Designing a helical minibinder for an archaeal Nmd3 domain

The site on this archaeal Nmd3 N-terminal domain-containing protein poses a problem of mixed chemistry. Greasy side chains on a helix and neighboring strands lie among lysines, an arginine and acidic groups. A binder has to cover the nonpolar surface without stranding polar groups away from water.

Target sequence: MAELTVPHSDYFEGVLQLRGGTDEIRTWIVKRVKKDGKALITKIKKVRNGHDFYFSDQHYLQSFGKKLKQTFPGVLKASRKLHTQHRVTSKILYRVNVLFKPIPFRKEQIITLRGDKVKLLAFGQTAQIQYEKSGKKKNISLEQLMTARS

Starting binder: QLSKEEVEKLLEEAAKKYLTEEQYEKFKKFLEKFGGILLNNFSSAKTNEDLQNILFLFYGYFEDAFEKFKKTHKKPLTKEEFIKQFIKLFKKQ

Predicted starting complex, target first:
């Protein structure tokens, strides 16, 4: 394993914004970052509906977000935000933000999607639902599933 | 109000008191790599949740600690208790 350079204590290049999630997902995040050995989480902050994980490396964070979505079904959004100018070089610095919202529903759960009762039969990178009234099955995106109410 | 230097001294004192020589060497190597991050987070911690998040951040190095910590203390985590809990992570072989 290549020697990991440990940044000074307040350094970060991006934030993983976990909204919702479970202890399992938070544990997986911390263990995976350590196992990969390519970047550090320098701080974790609790927010109203989740946690923010401060990452030392923006490129690792972007690839990590993809791995996170592959591991836990959810909606992933990445963005880059102008943050500040570098004090010494006057270079413009950007911060990467990766928002991840894991699916909060369980297999076989009855949920309300656009006013209709549906059963969540399965989900991974898409979701399969069954309408309670008609019995009809349909595949929908995880983005659509996230609009449902339980 | 503890400075980063005071926290480091308390951690060192607890480590020397409770750890075997082998465990102490692992503690020292850990601090060489992550001490700055630990001390910055600890010195800026203001709430019990802040302290719990610091322990959680380092839990990945001590797999058994997470399951034990999920059955968590019902009491607020003080800075003194944080130090004890953190040092205990190094007592496992």
């Amino acid at each position: 394993m290549a020697e990991l350079t440990v940044p000074h204590s307040d350094y970060f290049e991006g934030v993983l914004q976990l909204r919702g999630g479970t202890d399992e997902i938070r544990t997986w995040i911390v263990k995976r970052v350590k196992k990969d050995g390519k970047a550090l989480i320098t701080k974790i902050k609790k927010v109203r509906n989740g946690h923010d994980f401060y990452f030392s490396d923006q490129h690792y964070l972007q690839s990590f977000g993809k791995k996170l979505k592959q591991t836990f079904p959810g909606v992933l959004k990445a963005s880059r935000k102008l943050h500040t100018q570098h004090r010494v070089t006057s270079k413009i610095l950007y911060r990467v933000n990766v928002l991840f919202k894991p699916i909060p529903f369980r297999k076989e759960q009855i949920i309300t999607l656009r006013g209709d009762k549906v059963k969540l039969l399965a989900f991974g990178q898409t979701a399969q639902i069954q309408y309670e009234k008609s019995g009809k099955k349909k595949n929908i995106s995880l983005e659509q599933l996230m609009t449902a109410r339980s | 109000q503890l400075s980063k230097e005071e926290v480091e001294k308390l951690l060192e004192e607890a480590a020397k008191k409770y750890l075997t020589e082998e465990q102490y060497e692992k503690f020292k190597k850990f601090l060489e790599k992550f001490g700055g991050i630990l001390l910055n987070n600890f010195s800026s911690a203001k709430t019990n949740e802040d302290l719990q998040n610091i322990l959680f951040l380092f839990y990945g190095y001590f797999e058994d600690a997470f399951e034990k910590f999920k059955k968590t203390h019902k009491k607020p985590l003080t800075k003194e208790e944080f130090i004890k809990q953190f040092i205990k992570l190094f007592k496992k072989q």

Every structure here is modelled, and each verdict on binding rests on a computed assessment of the interface, not on a measurement.

At the outset, the binder's second helix lies against target Val6, Ser9, Leu40 and Thr42, while its third meets target Arg26, Val30, Ile41 and Ile44. Each design is built from and compared with the reference, the best binder so far. Substitutions always refer to the binder.

The first design is S44K+F56L. Binder Ser44 has no stable partner, and Phe56 rests on target Arg26, Val30 and Ile44. The pair is predicted to be advantageous and becomes the reference. Lys44 forms a salt bridge with target Asp10, which also gains a hydrogen bond from binder Asn40. Leu56 keeps the ring's partners and adds target Thr27, which binder Phe66 leaves. Charge pairing, a closer fit or both may be responsible.

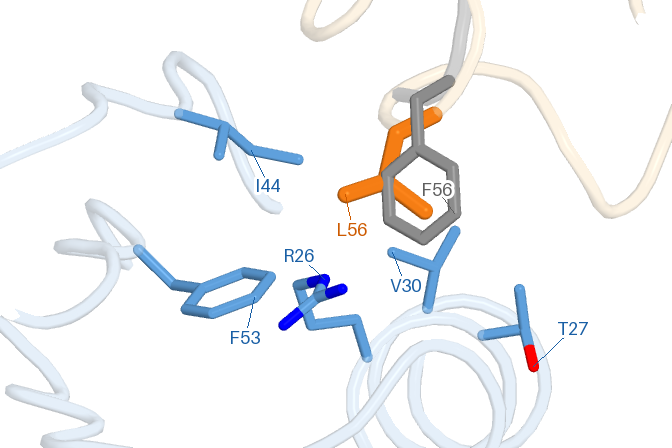
F56L beside target Arg26, Thr27, Val30, Ile44 and Phe53, with the old side chain gray, the new one orange and target residues blue. Here and below, any dashes link polar atoms that lie close in one sampled model; some don't hold up in repeat predictions, and the text doesn't count them.

K4E+L56F changes Lys4, which grazes target Ser9, and restores the ring in place of Leu56 and its contacts. This design is predicted to bind worse. The binder shifts, Glu4 finds no partner, position 56 loses target Thr27, and the bond from binder Asn40 to target Asp10 disappears. Since Lys44 is still present, this hints that leucine contributed earlier, although Glu4 clouds the comparison.

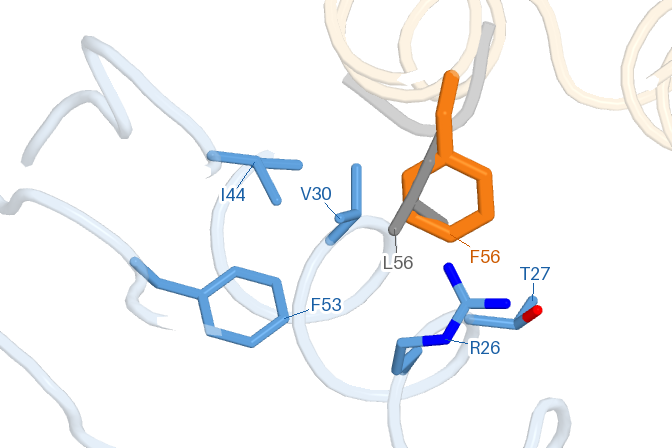
L56F with target Arg26, Thr27, Val30, Ile44 and Phe53.

In L57R+Y59V, the outgoing Leu57 sits against target Ile41, Thr42 and Ile44, and Tyr59 against target Thr27 and Lys31. Affinity is expected to fall sharply, and no reliable binding arrangement emerges. Arginine may bring a charge onto greasy strand residues, while valine may be too short to replace the ring.

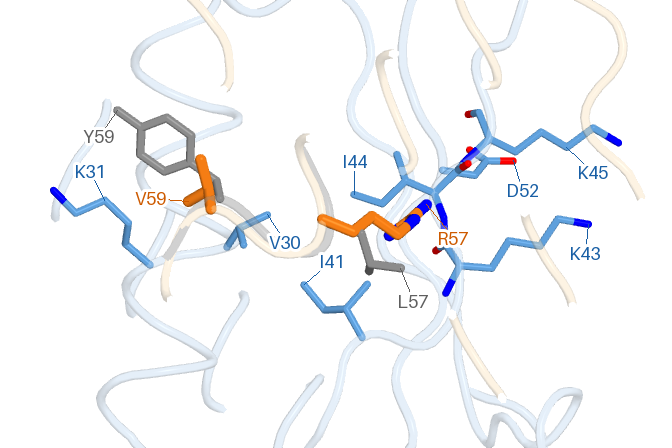
L57R+Y59V overlaid on the reference pose, near target Val30, Lys31, Ile41 and Ile44.

K4H+N41L alters the lightly engaged Lys4 along with Asn41, which hydrogen-bonds to the backbone of target Thr42. The combination is predicted to be very damaging. His4 makes no lasting contact, and Leu41 leans on target Lys43. A leucine side chain cannot hydrogen-bond, so the lost backbone link is the likely cost.

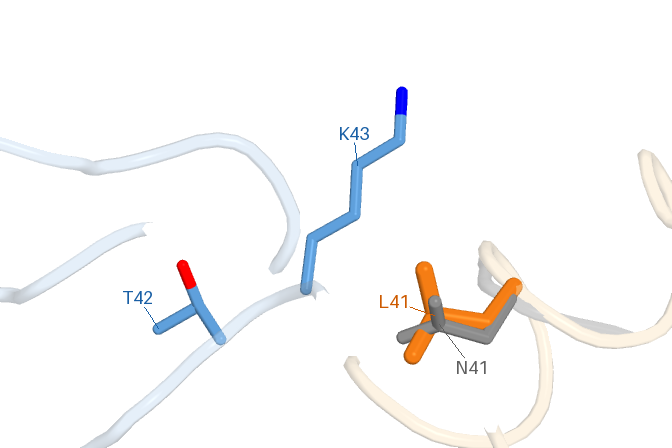
N41L with target Thr42 and Lys43.

I37L+N41Q makes conservative changes to Ile37 and Asn41, both in contact with target Thr42. The design is predicted to bind far worse. Leu37 still touches Thr42, and Gln41 keeps the backbone bond while adding one to target Asp10. However, binder Phe34 leaves target Leu40, and binder Asn40 no longer nestles against target Ser9. Altered shape or length may displace the helix, so an extra hydrogen bond need not be a gain.

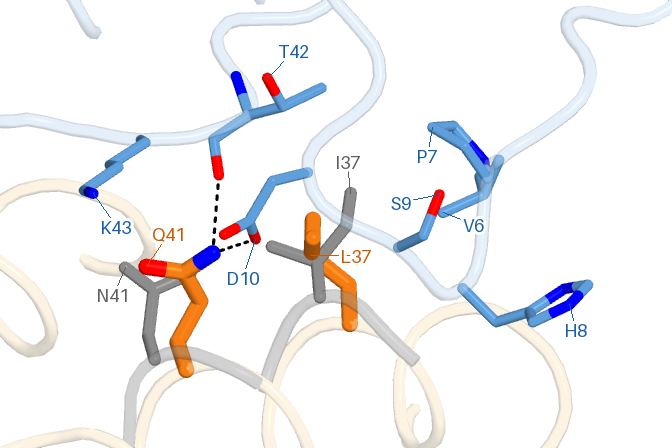
I37L+N41Q with target Val6, Ser9, Asp10, Thr42 and Lys43.

L56V+L57A shortens the adjacent leucines that together cover target Arg26, Thr27, Val30, Ile41, Thr42 and Ile44. The substitutions are expected to reduce affinity greatly, and the model cannot place the binder with confidence. Smaller side chains probably leave this nonpolar patch poorly filled.

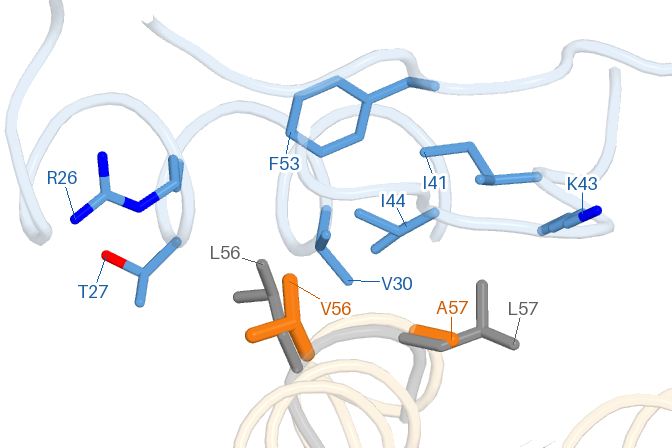
L56V+L57A overlaid on the reference pose, near target Arg26, Thr27, Val30, Ile41 and Ile44.

N41I+Y59P replaces Asn41, on the target's Thr42 backbone, and Tyr59, on target Thr27 and Lys31. Predicted binding is much worse, with no dependable pose. Either change could suffice, since isoleucine lacks the bonding amide and proline tends to disrupt a helix.

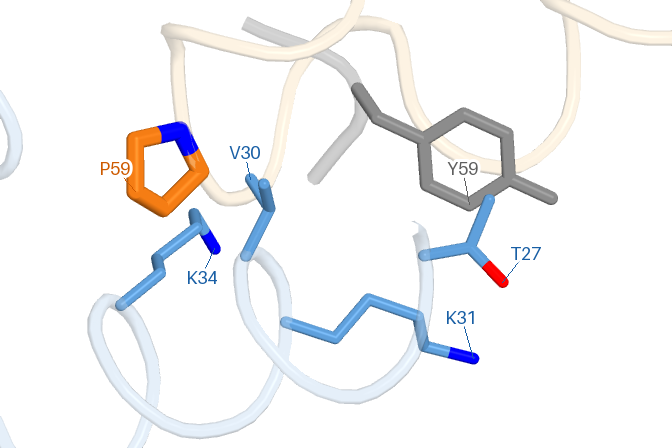
Y59P overlaid on the reference pose, near target Thr27, Val30, Lys31 and Lys34.

K4L+L57I removes Lys4 from beside target Ser9 and reshapes Leu57, which lies on target Ile41, Thr42 and Ile44. These substitutions are predicted to be tolerated, with no clear gain, so the reference stays. Leu4 has no steady partner, while Ile57 touches target Lys43 and Ile44. Binder Asn40 loses target Asp10 and Leu56 loses target Thr27, but binder Glu63 settles against target Lys31. An equally large hydrocarbon seems adequate at 57, and Lys4 looks dispensable.

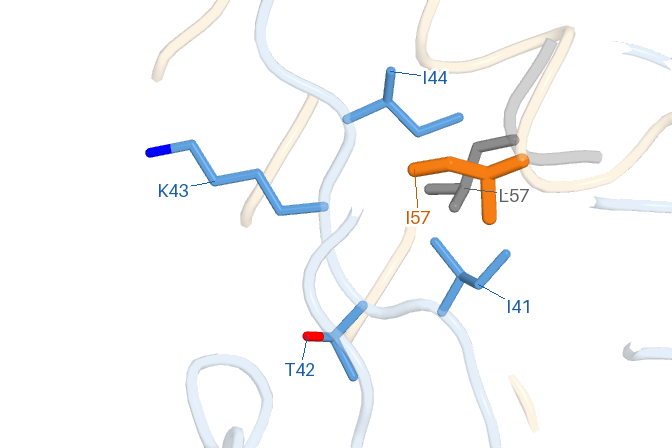
L57I with target Ile41, Thr42, Lys43 and Ile44.

N53F+E63F puts rings in place of Asn53, which touches target Ile44, and Glu63, a loop residue that can form a salt bridge with target Lys31. The pair is predicted to be severely damaging, leaving the pose uncertain. Crowding at the strand and loss of the charge pair are both plausible causes.

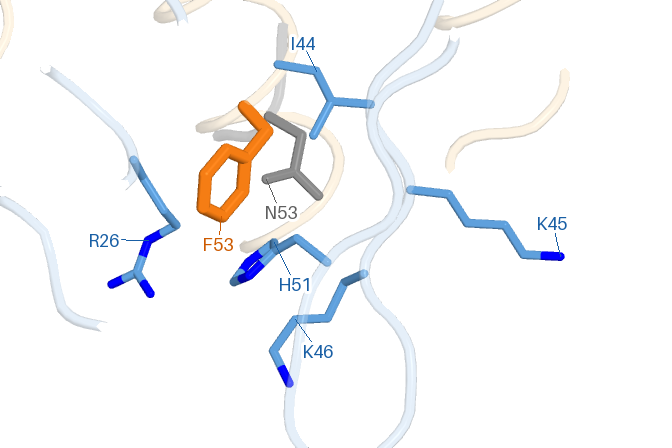
N53F with target Arg26, Ile44, Lys45, Lys46 and His51.

I37V+K70E trims Ile37, on target Thr42, and reverses the charge of Lys70, which pairs with target Asp23. A large drop in affinity is expected. Val37 still reaches Thr42, but Glu70 has no partner and the binder moves, pulling Leu56 off target Arg26, Thr27 and Val30. New contacts from binder Glu63 and Phe66 apparently do not compensate. Repulsion from Asp23 or the smaller valine could drive the shift.

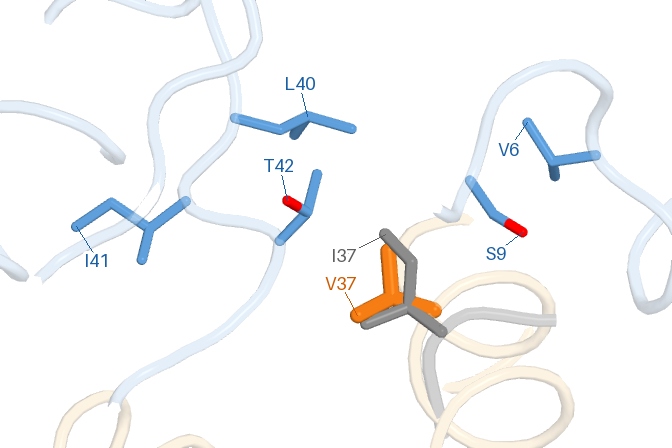
I37V with target Val6, Ser9, Leu40, Ile41 and Thr42.

I37E+N41T again changes Ile37 and Asn41, the binder's hold on target Thr42. It is predicted to bind much worse, and no trustworthy complex results. Glutamate may be costly to bury, and threonine may fall short of the target backbone.

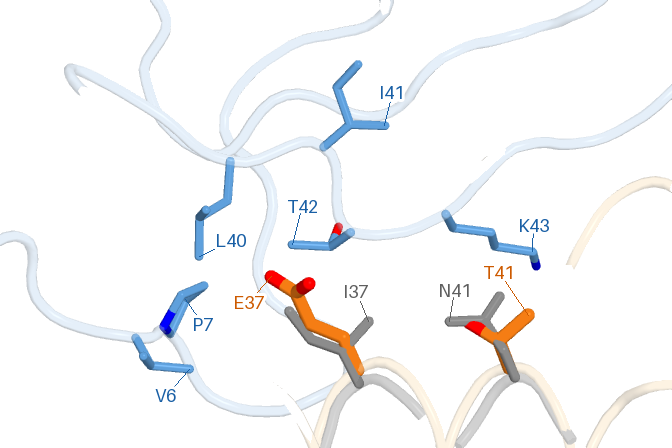
I37E+N41T overlaid on the reference pose, near target Val6, Leu40, Thr42 and Lys43.

N40L+N41E replaces Asn40, which touches target Ser9 and bonds to target Asp10, together with the backbone-bonded Asn41. The prediction is again strongly damaging, without a settled pose. Both side-chain hydrogen-bond donors are gone, and the new acid may be repelled by Asp10.

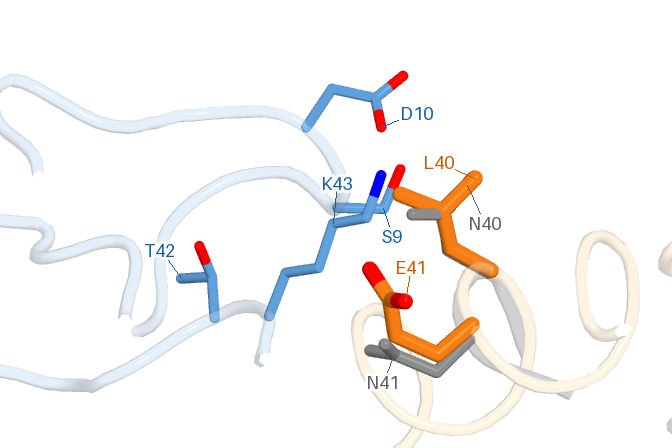
N40L+N41E overlaid on the reference pose, near target Ser9, Asp10, Thr42 and Lys43.

K33R+L56W changes Lys33, resting on target Val6, and Leu56, spanning target Arg26, Thr27, Val30 and Ile44. Affinity is expected to stay about the same, and the reference is kept. Arg33 has no stable contact. Trp56 gives up Val30 and Ile44 but lies along target Asp23, Arg26 and Thr27. The broad ring seems to trade one surface for another, so bulk alone is no obstacle here.

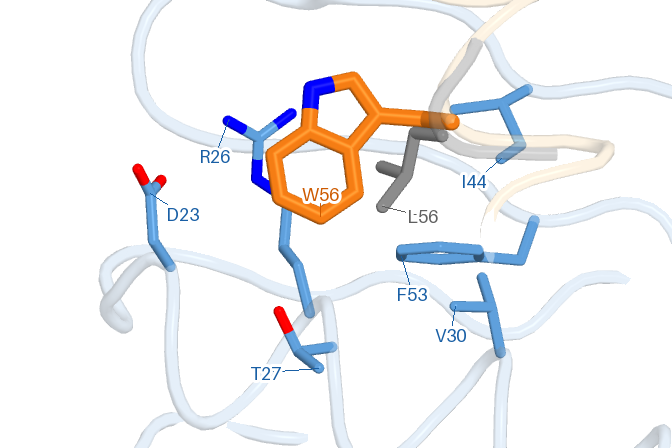
L56W with target Asp23, Arg26, Thr27, Val30, Ile44 and Phe53.

K4L+L56I changes Lys4, near target Ser9, and swaps Leu56, which bridges the target's helix and strand, for its isomer. This design is predicted to bind far worse. Leu4 is again unengaged, and Ile56 retains only target Ile44. Because K4L appeared in a tolerated design, Ile56 is the likelier cause. Branching next to the backbone, as in valine, probably limits its reach toward the target helix.

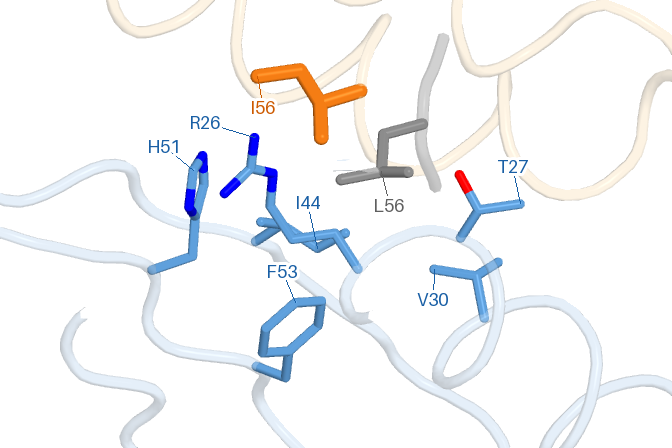
L56I with target Arg26, Thr27, Val30, Ile44, His51 and Phe53.

E32K+F34Y changes Glu32, which has no steady target contact, and Phe34, which lies on target Leu40. The pair is expected to enhance affinity and becomes the new reference. Lys32 rests against target Glu3, while Tyr34 only brushes Leu40. A positive charge near Glu3 may help, though no salt bridge appears and the two effects cannot be separated.

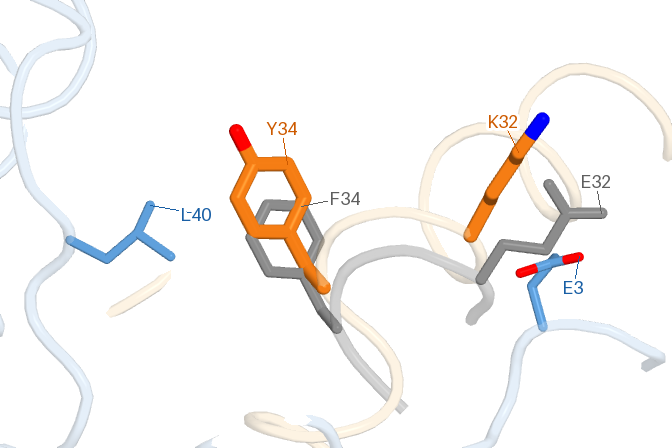
E32K+F34Y with target Glu3 and Leu40.

F30E+N53A replaces Phe30, which has no lasting target contact, and Asn53, on target Ile44. It is predicted to be highly damaging. Glu30 forms a salt bridge with target Lys34, and Ala53 still touches Ile44. Binder Tyr61 trades packing against Lys34 for hydrogen bonds, and Leu56 moves from target Thr27 to target Phe53. These contacts do not readily explain the loss, though Phe30 may support the binder's own fold.

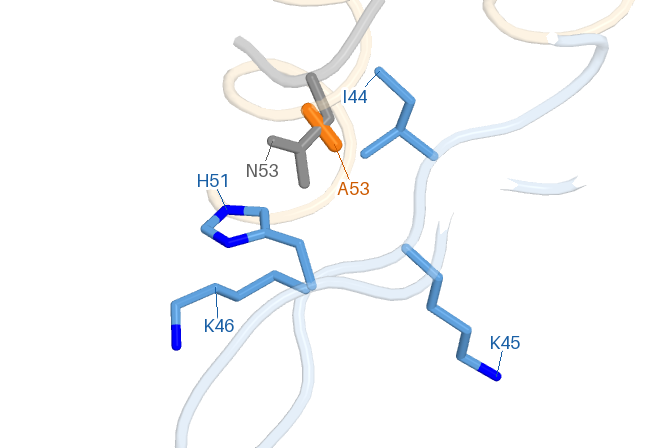
N53A with target Ile44, Lys45, Lys46 and His51.

The best design overall carries E32K+F34Y+S44K+F56L. It has a confidently modelled interface and is predicted to bind far better than the starting binder.

Final binder: QLSKEEVEKLLEEAAKKYLTEEQYEKFKKFLKKYGGILLNNFSKAKTNEDLQNILLLFYGYFEDAFEKFKKTHKKPLTKEEFIKQFIKLFKKQ

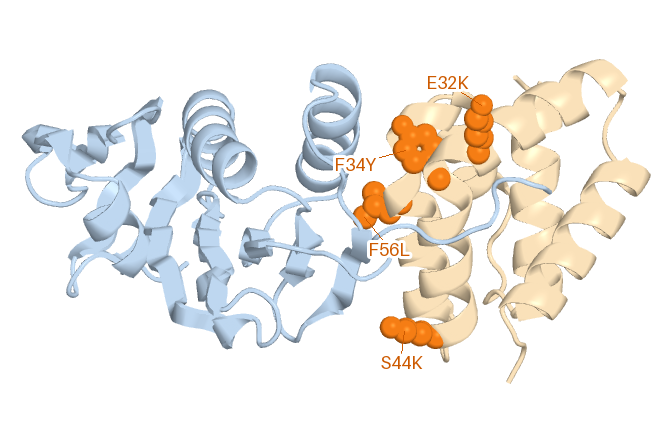
The final complex, with the target pale blue, the binder pale orange and side chains that differ from the start as orange spheres.

For this target, the predictions favor a well-filled nonpolar center at binder positions 56 and 57. Leucine at 56 spans target Arg26, Thr27, Val30 and Ile44. Tryptophan appears acceptable there, phenylalanine less so, and isoleucine or valine poor. Position 57 suits leucine or isoleucine against the target strand, whereas designs with alanine or arginine fare badly.

They also favor keeping binder Ile37 and Asn41 on target Thr42, with the asparagine bonded to its backbone. Every design altering either is predicted to bind far worse, even with conservative replacements. Around this center, the preferred binder offers Asn40 and Lys44 to target Asp10, Lys32 to target Glu3, and Glu63 to target Lys31, and it retains Phe30, Tyr34, Asn53, Tyr59 and Lys70. Because substitutions came in pairs, each individual preference remains an inference. The main things to avoid are burying charge on the greasy patch, putting proline in a contact helix, and gaining a polar contact at the expense of the surrounding fit.